Interviewer: The binder covers a largely helical patch, with aromatic, aliphatic and acidic side chains, on a bacterial DUF6922 domain-containing protein. The target sequence is: MQSNLPKNLNKYFWDTNISNLSLEKNSTYIIERLLELGDLNELEWLNKNYSKEQISKILQSSRRISPKTGNFFSIYYGIPKESLVCMKKHSI

The starting nanobody, numbered sequentially along its chain, is: QVQLQESGGGLVQPGGSLRLSCAASGSIHTFLLLGWYRQPPGKQREWVATISNIDVIRYADSVKGRFAISRDNAKNTVYLQMNDLKPEDTAVYYCNARQHRRQSWGQGTQVTVSS

Backbone model:
Amino acid sequence: MQSNLPKNLNKYFWDTNISNLSLEKNSTYIIERLLELGDLNELEWLNKNYSKEQISKILQSSRRISPKTGNFFSIYYGIPKESLVCMKKHSI
Amino acid sequence: QVQLQESGGGLVQPGGSLRLSCAASGSIHTFLLLGWYRQPPGKQREWVATISNIDVIRYADSVKGRFAISRDNAKNTVYLQMNDLKPEDTAVYYCNARQHRRQSWGQGTQVTVSS
Repeated sequence: MQSNLPKNLNKYFWDTNISNLSLEKNSTYIIERLLELGDLNELEWLNKNYSKEQISKILQSSRRISPKTGNFFSIYYGIPKESLVCMKKHSI
Repeated sequence: QVQLQESGGGLVQPGGSLRLSCAASGSIHTFLLLGWYRQPPGKQREWVATISNIDVIRYADSVKGRFAISRDNAKNTVYLQMNDLKPEDTAVYYCNARQHRRQSWGQGTQVTVSS
């Protein structure tokens, strides 16, 4: 029920109480935030706790990830850039 | 900041092979992306190949099927096996290591393909 996020991730979730985040229920929010703001350690945690398929689905459908972040992780996960909503001009 | 040193360049005839190495001063598994780029004479630096720390590999269309990127984490080394070399592959080849927001470059190794 309670969040299993390590306390060192607290700095990425300033707008909420990290103890209230569920890895399952809040997966989109957690994935989007860590892709946008994280680096090596955050990415390692993310890949350990979510599948490539789950992360790729979020990359493709998210409107909250910046085009720069989308471009980087399309290369990193091997996803066509054209499939990412965040890289289209009129993403809704 | 990691330091990168390329080696293995040289002069080779068309159809020949070379293997480039890039030795890193630190653990290469700590980088999200490792890659090779090249700068042909009089042209801008262009992407050749990347390998992620989760082993996703990508190649530029011009080198697909001829070049192979790999890494050896124990030796902190990235490789580029170049087969069936063509004159248009002539360039200075650079190794690159990336985090999300930071990257390091090697100094380059010259590859020359001529008859």

What kind of evidence do we have?

Designer: Every structure and binding change here is a computational prediction, not an observation. In the starting model, the binder's CDR1 lies against target Leu40, Leu43, Phe72, Ile75 and Tyr76. CDR2 covers target Ile75 through Tyr77, and CDR3 reaches Phe72, Phe73 and the stretch from Glu36 to Asp39.

Interviewer: What does L33I do in CDR1?

Designer: It is predicted to strengthen binding, and becomes the working design. Like the leucine, Ile33 meets target Phe72, Ile75 and Tyr76, while binder His100 gains contact with target Glu36. With the same partners at position 33, the branching of isoleucine may simply fit this hydrophobic surface better.

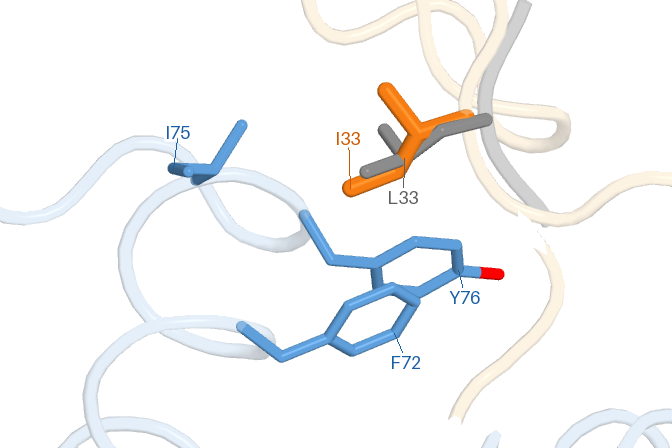
L33I beside target Phe72, Ile75 and Tyr76, with the old side chain gray, the new one orange and target residues blue. Only one of the repeated predictions is pictured each time, with dashes for its possible hydrogen bonds; the discussion ignores those that don't recur across predictions.

Interviewer: And H29S+T30R+R98A?

Designer: Computed binding goes up, and all three are carried forward. In CDR1, position 29 still only grazes target Leu40, and Arg30 rests against it as threonine did. In CDR3, Arg98 lay against target Phe72, which alanine hardly reaches. Removing a bulky charge beside that ring may help, but no substitution can be credited individually.

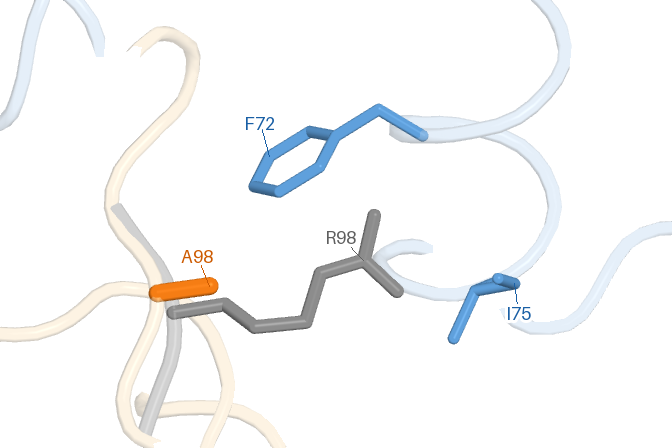
R98A near target Phe72 and Ile75.

Interviewer: What about S29G+S52R+R101E?

Designer: Predicted affinity decreases sharply, and the model cannot place the binder reliably. In the working design, Ser29 brushes target Leu40, Ser52 sits against Tyr76, and Arg101 hydrogen-bonds to the backbone of Glu36. Arginine might crowd Tyr76, or glutamate might be repelled by the acidic stretch, but the causes cannot be separated.

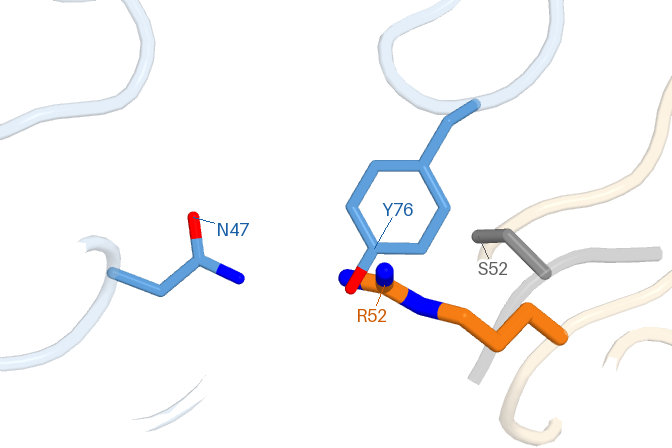
S52R laid onto the earlier design's pose, near target Asn47 and Tyr76.

Interviewer: How does H100L fare in CDR3?

Designer: It is computed to be unfavorable. His100 touches target Glu36, Phe72 and Phe73 and hydrogen-bonds to Thr69 and the Leu35 backbone. Leucine keeps the phenylalanines and reaches Asp39 and Leu40, but its side chain cannot form hydrogen bonds. This site appears to want polarity as well as bulk.

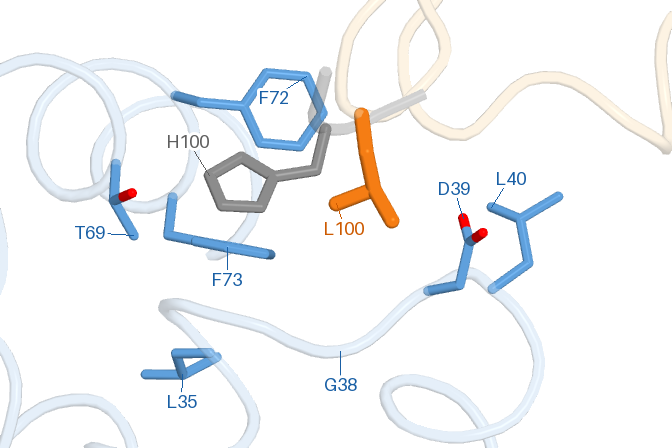
H100L among target Leu35, Asp39, Leu40, Thr69, Phe72 and Phe73.

Interviewer: And the combination R58V+H100L?

Designer: This is a predicted loss. Leu100 meets target Asp39, Phe72 and Phe73 without the histidine's hydrogen bonds. In CDR2, Arg58 lay against target Gly78, whereas valine only skims Ile75 and Gly78, and binder Val56 picks up target Lys52. H100L is unfavorable by itself, so this says little about valine.

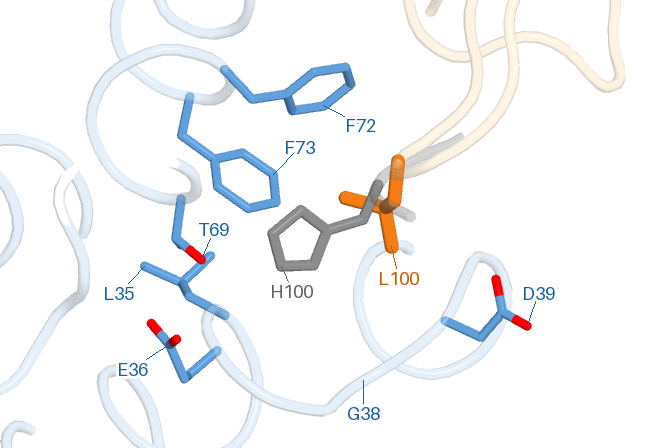
H100L near target Leu35, Glu36, Asp39, Thr69, Phe72 and Phe73.

Interviewer: What happens with I54F in CDR2?

Designer: Computed binding falls steeply, with no dependable bound arrangement. Ile54 nestles against target Tyr76 and Tyr77. An aromatic ring might seem a natural partner for tyrosines, but it is larger and flatter than isoleucine and may not fit there.

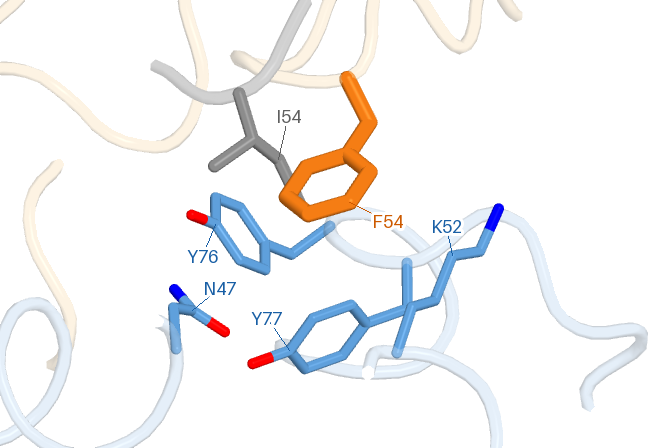
I54F near target Asn47, Lys52, Tyr76 and Tyr77.

Interviewer: In the same loop, T50V+S52T+N53G?

Designer: That design is predicted to weaken binding greatly. Thr50 contacts target Ile75, which valine scarcely does. Thr52 stays against target Tyr76, as serine did. Asn53 both lies against Tyr76 and hydrogen-bonds to it, while glycine loses the bond and most of the contact. Binder Arg102 gains a salt bridge to target Asp39, evidently too little compensation. The looser hold on Ile75 and Tyr76 is a plausible cause, though no substitution is isolated.

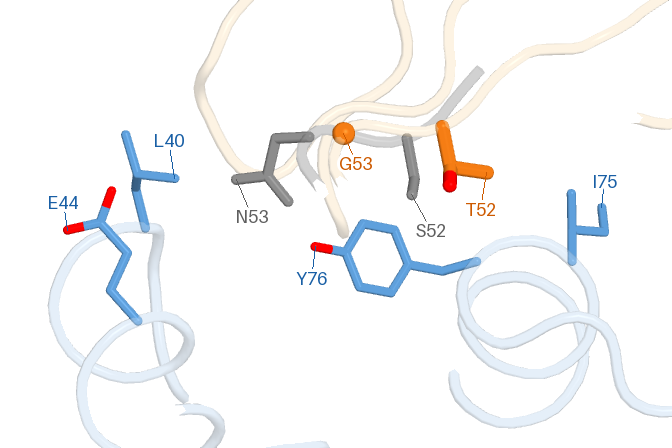
N53G and S52T near target Leu40, Ile75 and Tyr76.

Interviewer: What does I54V give?

Designer: A large predicted loss, and the binder's placement becomes uncertain. Valine is just one carbon short of the isoleucine that touches target Tyr76 and Tyr77. Since both a larger and a smaller hydrophobic residue fare badly, I infer that the site needs a close match in shape.

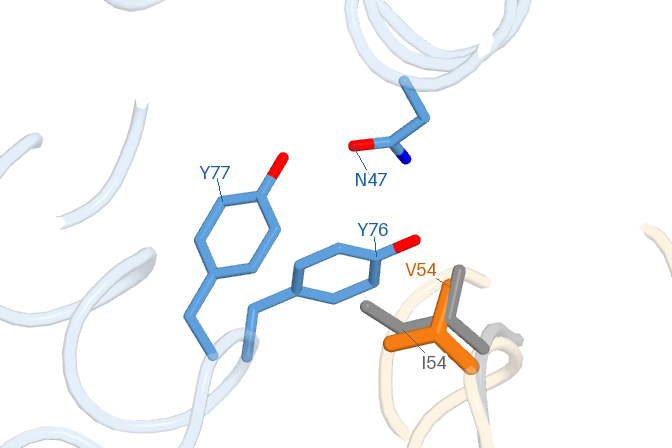
I54V near target Asn47, Tyr76 and Tyr77.

Interviewer: And L32Q+S52I?

Designer: Predicted affinity drops heavily, and no trustworthy complex emerges. Leu32 in CDR1 normally sits among target Leu40, Leu43, Phe72 and Tyr76, an oily setting for glutamine's polar amide. Isoleucine also adds bulk where Ser52 meets Tyr76. Either or both could be responsible.

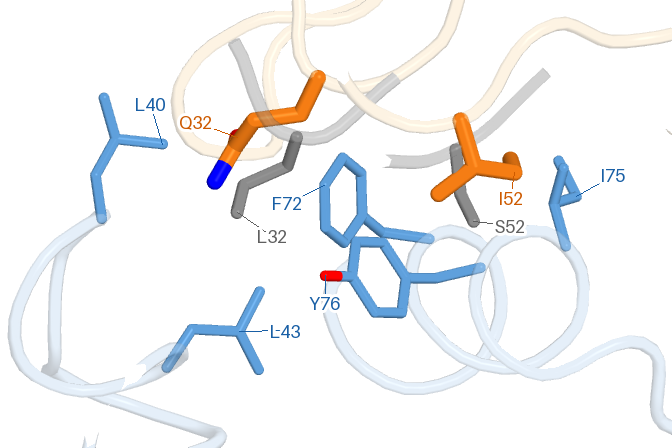
L32Q and S52I near target Leu40, Leu43, Phe72, Ile75 and Tyr76.

Interviewer: What is the result of A98V?

Designer: It is computed to be strongly unfavorable. Valine makes fuller contact with target Phe72 than alanine does, but binder His100 loses its hydrogen bonds to target Thr69 and the Leu35 backbone, along with its contact with Glu36. The branched side chain probably shifts CDR3, so a local gain in contact costs more nearby.

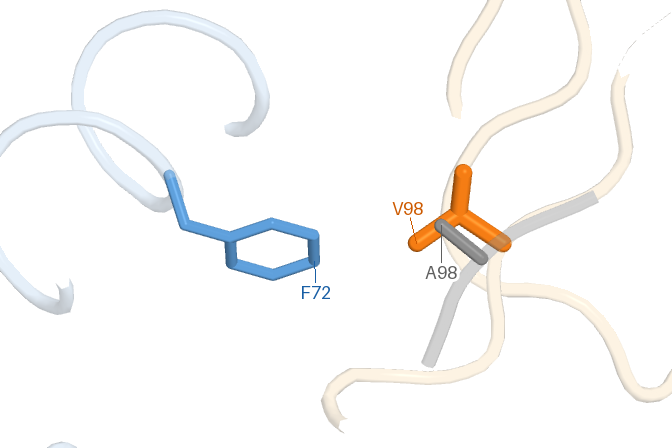
A98V beside target Phe72.

Interviewer: How about R30Y+S52R+V56I?

Designer: Computed binding goes far down, and the model finds no convincing position for the binder. Beforehand, Arg30 touches target Leu40, Ser52 touches Tyr76, and Val56 touches Tyr76 and Tyr77. A large residue at 52 again accompanies a steep decline, which suggests limited room, but the other substitutions may contribute.

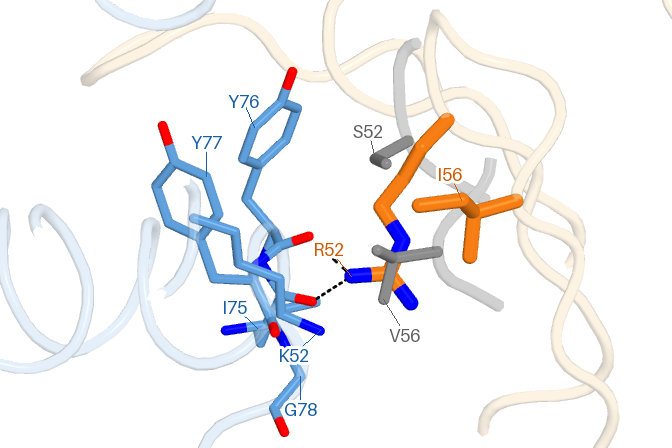
V56I and S52R near target Lys52, Ile75, Tyr76, Tyr77 and Gly78.

Interviewer: What does R58L+Q99R do?

Designer: Predicted affinity increases, making this the working design. Leu58 keeps the arginine's contact with target Gly78 and adds hydrophobic Ile75. In CDR3, Gln99 only brushed target Asp39 and Phe72, whereas Arg99 lies against Asp39 and forms a salt bridge with it. Both substitutions suit their surroundings chemically, and the gain belongs to the pair.

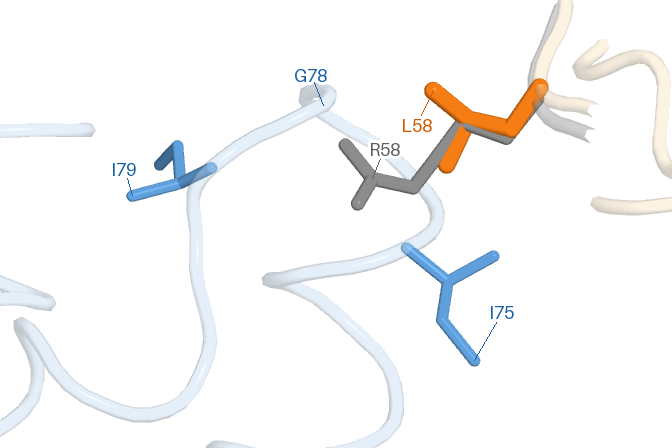
R58L near target Ile75, Gly78 and Ile79.

Interviewer: And R102G, in CDR3?

Designer: It is a predicted gain, and is carried forward. Arg102 had a salt bridge to target Asp39, and glycine makes no lasting contact with the target. However, the backbone of binder His100 gains a hydrogen bond to Asp39, and binder Ser52 gains one to the backbone of target Tyr76. With Arg99 already pairing with Asp39, a second arginine may be dispensable, and glycine may let the loop settle.

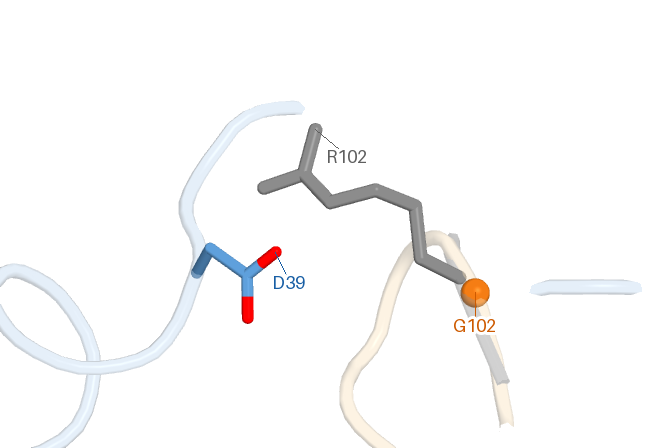
R102G near target Asp39.

Interviewer: What follows from L58Y?

Designer: It is predicted to weaken binding substantially. Leucine's contacts with target Ile75 and Gly78 disappear, and tyrosine establishes no consistent replacement. Binder Ser52 also loses its bond to the Tyr76 backbone. The rigid ring seems unable to lie where leucine does, and may disturb CDR2.

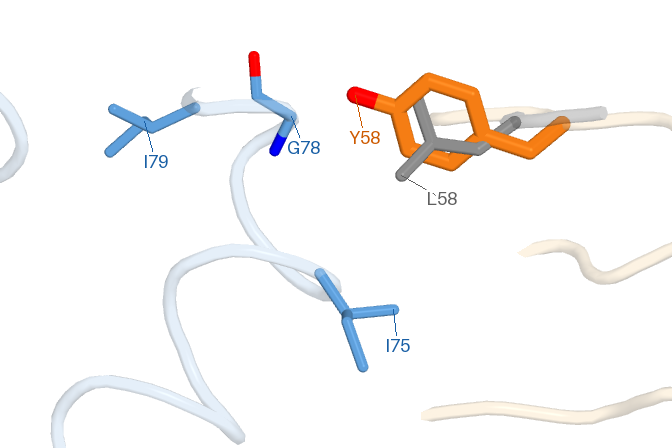
L58Y near target Ile75, Gly78 and Ile79.

Interviewer: And S29A+S52V+I54V?

Designer: Predicted affinity decreases greatly, leaving the binding geometry unresolved. Ser29 had only slight contact with target Leu40, but Ser52 hydrogen-bonded to the Tyr76 backbone, which valine's side chain cannot do, and Ile54 lay against Tyr76 and Tyr77. I54V alone already gave a large predicted loss, so the others need not be to blame.

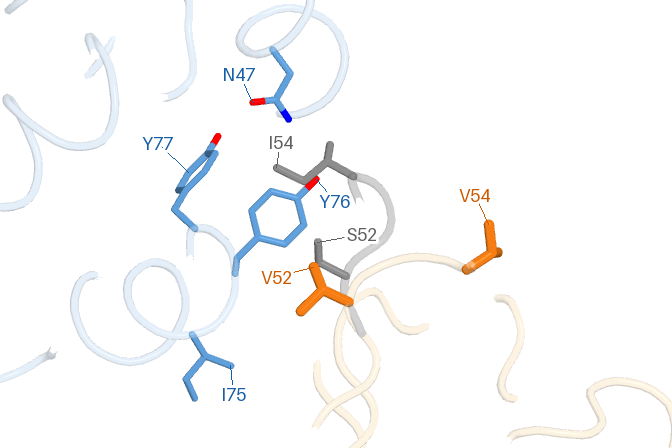
S52V and I54V near target Asn47, Ile75, Tyr76 and Tyr77.

Interviewer: In CDR1, what about R30Y+L32F?

Designer: The pair is computed to be very unfavorable. Tyr30 leans on target Leu40, which Arg30 now only grazes, and Phe32 adds Asp39 to the leucine's partners. Yet binder Arg99 no longer nestles against Asp39, His100 loses its backbone bond to that residue, and Ser52 loses its bond to the Tyr76 backbone. The added bulk may push the other loops out of place.

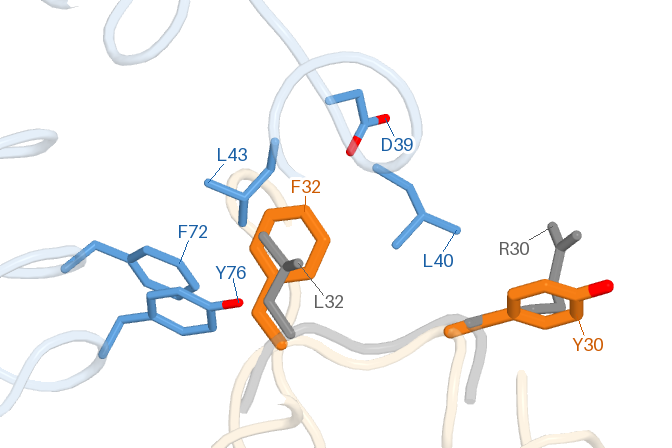
L32F and R30Y near target Asp39, Leu40, Leu43, Phe72 and Tyr76.

Interviewer: How does H100L behave in the current working design?

Designer: Computed binding goes down. Here His100 touches target Glu36, Asp39, Thr69, Phe72 and Phe73, with hydrogen bonds to Thr69, Asp39 and the Gly38 backbone. Leucine retains only Phe72, and binder Arg99 loses its snug contact with Asp39. The histidine's exact partners vary between models, but its polar ring consistently seems to matter.

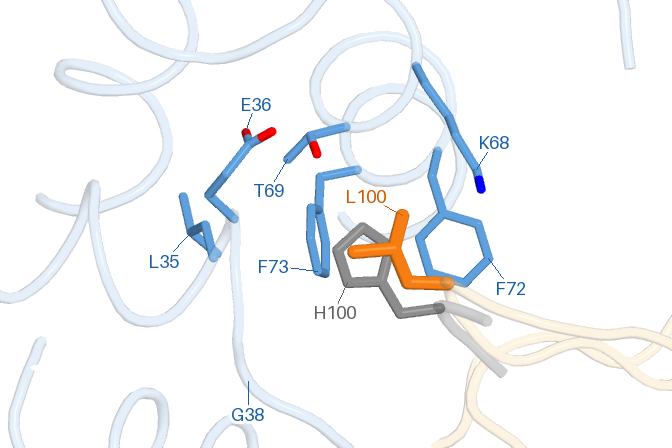
H100L near target Leu35, Glu36, Gly38, Thr69, Phe72 and Phe73.

Interviewer: What does R30K change?

Designer: Predicted affinity is essentially unchanged, and Arg30 stays. Both side chains are long and positively charged, and both merely skim target Leu40, so the interface probably has little means of distinguishing them.

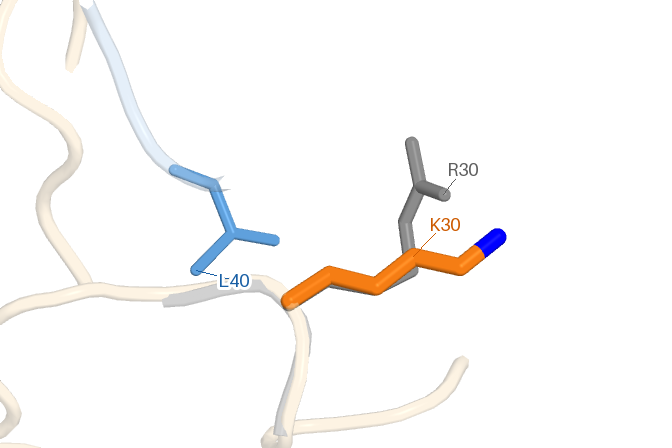
R30K beside target Leu40.

Interviewer: And L32W?

Designer: That brings a large predicted loss. Tryptophan keeps target Leu40, Leu43, Phe72 and Tyr76 and adds Asp39 and Phe73. Meanwhile, binder Ser52 and His100 lose their bonds to the backbones of target Tyr76 and Gly38, respectively, and Arg99 loses its close fit against Asp39. This resembles the Phe32 design and suggests that a big ring here displaces its neighbors.

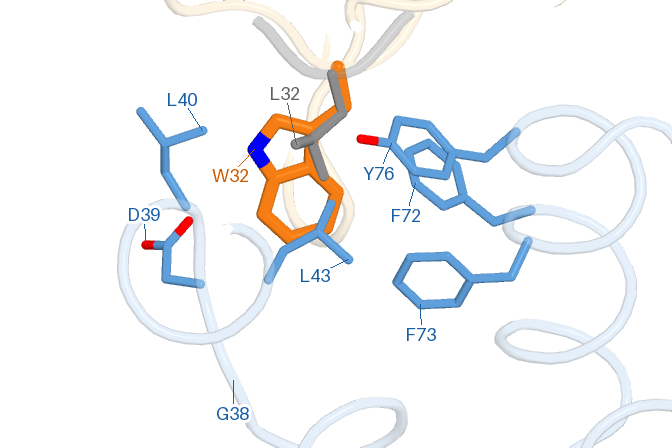
L32W among target Gly38, Asp39, Leu40, Leu43, Phe72, Phe73 and Tyr76.

Interviewer: Which design comes out best overall?

Designer: The one carrying H29S+T30R+L33I+R58L+R98A+Q99R+R102G. Its predicted binding is far stronger than the starting nanobody's, and its interface is modelled with confidence. Its sequence is: QVQLQESGGGLVQPGGSLRLSCAASGSISRFLILGWYRQPPGKQREWVATISNIDVILYADSVKGRFAISRDNAKNTVYLQMNDLKPEDTAVYYCNAARHRGQSWGQGTQVTVSS

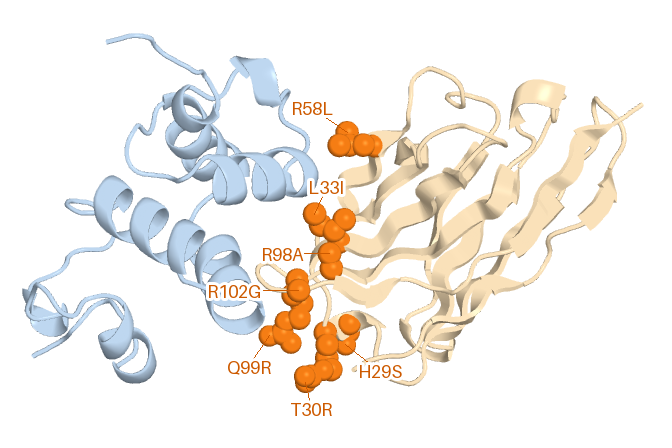
The whole final complex, with the target pale blue, the binder pale orange and side chains that differ from the start as orange spheres.

Interviewer: So what does this target want from a binder?

Designer: The predictions favor closely fitting aliphatic side chains over its hydrophobic patch: binder Leu32 and Ile33 around target Phe72 and Tyr76, Ile54 and Val56 against Tyr76 and Tyr77, and Leu58 beside Ile75 and Gly78. The best design also keeps Thr50 against Ile75, with small, polar Ser52 and Asn53 hydrogen-bonding to Tyr76, although those positions were only changed in combinations.

In CDR3, they favor Arg99 paired with target Asp39, and His100 linking the phenylalanines to nearby polar groups, while Arg101 bonds to the Glu36 backbone. Small residues suit 98 and 102, and position 30 accepts arginine or lysine.

They disfavor large rings at 32, 54 and 58, valine at 54 or 98, and leucine at 100. Added contact tends to be computed as unfavorable when it comes at the expense of the hydrogen bonds made by Ser52 and His100.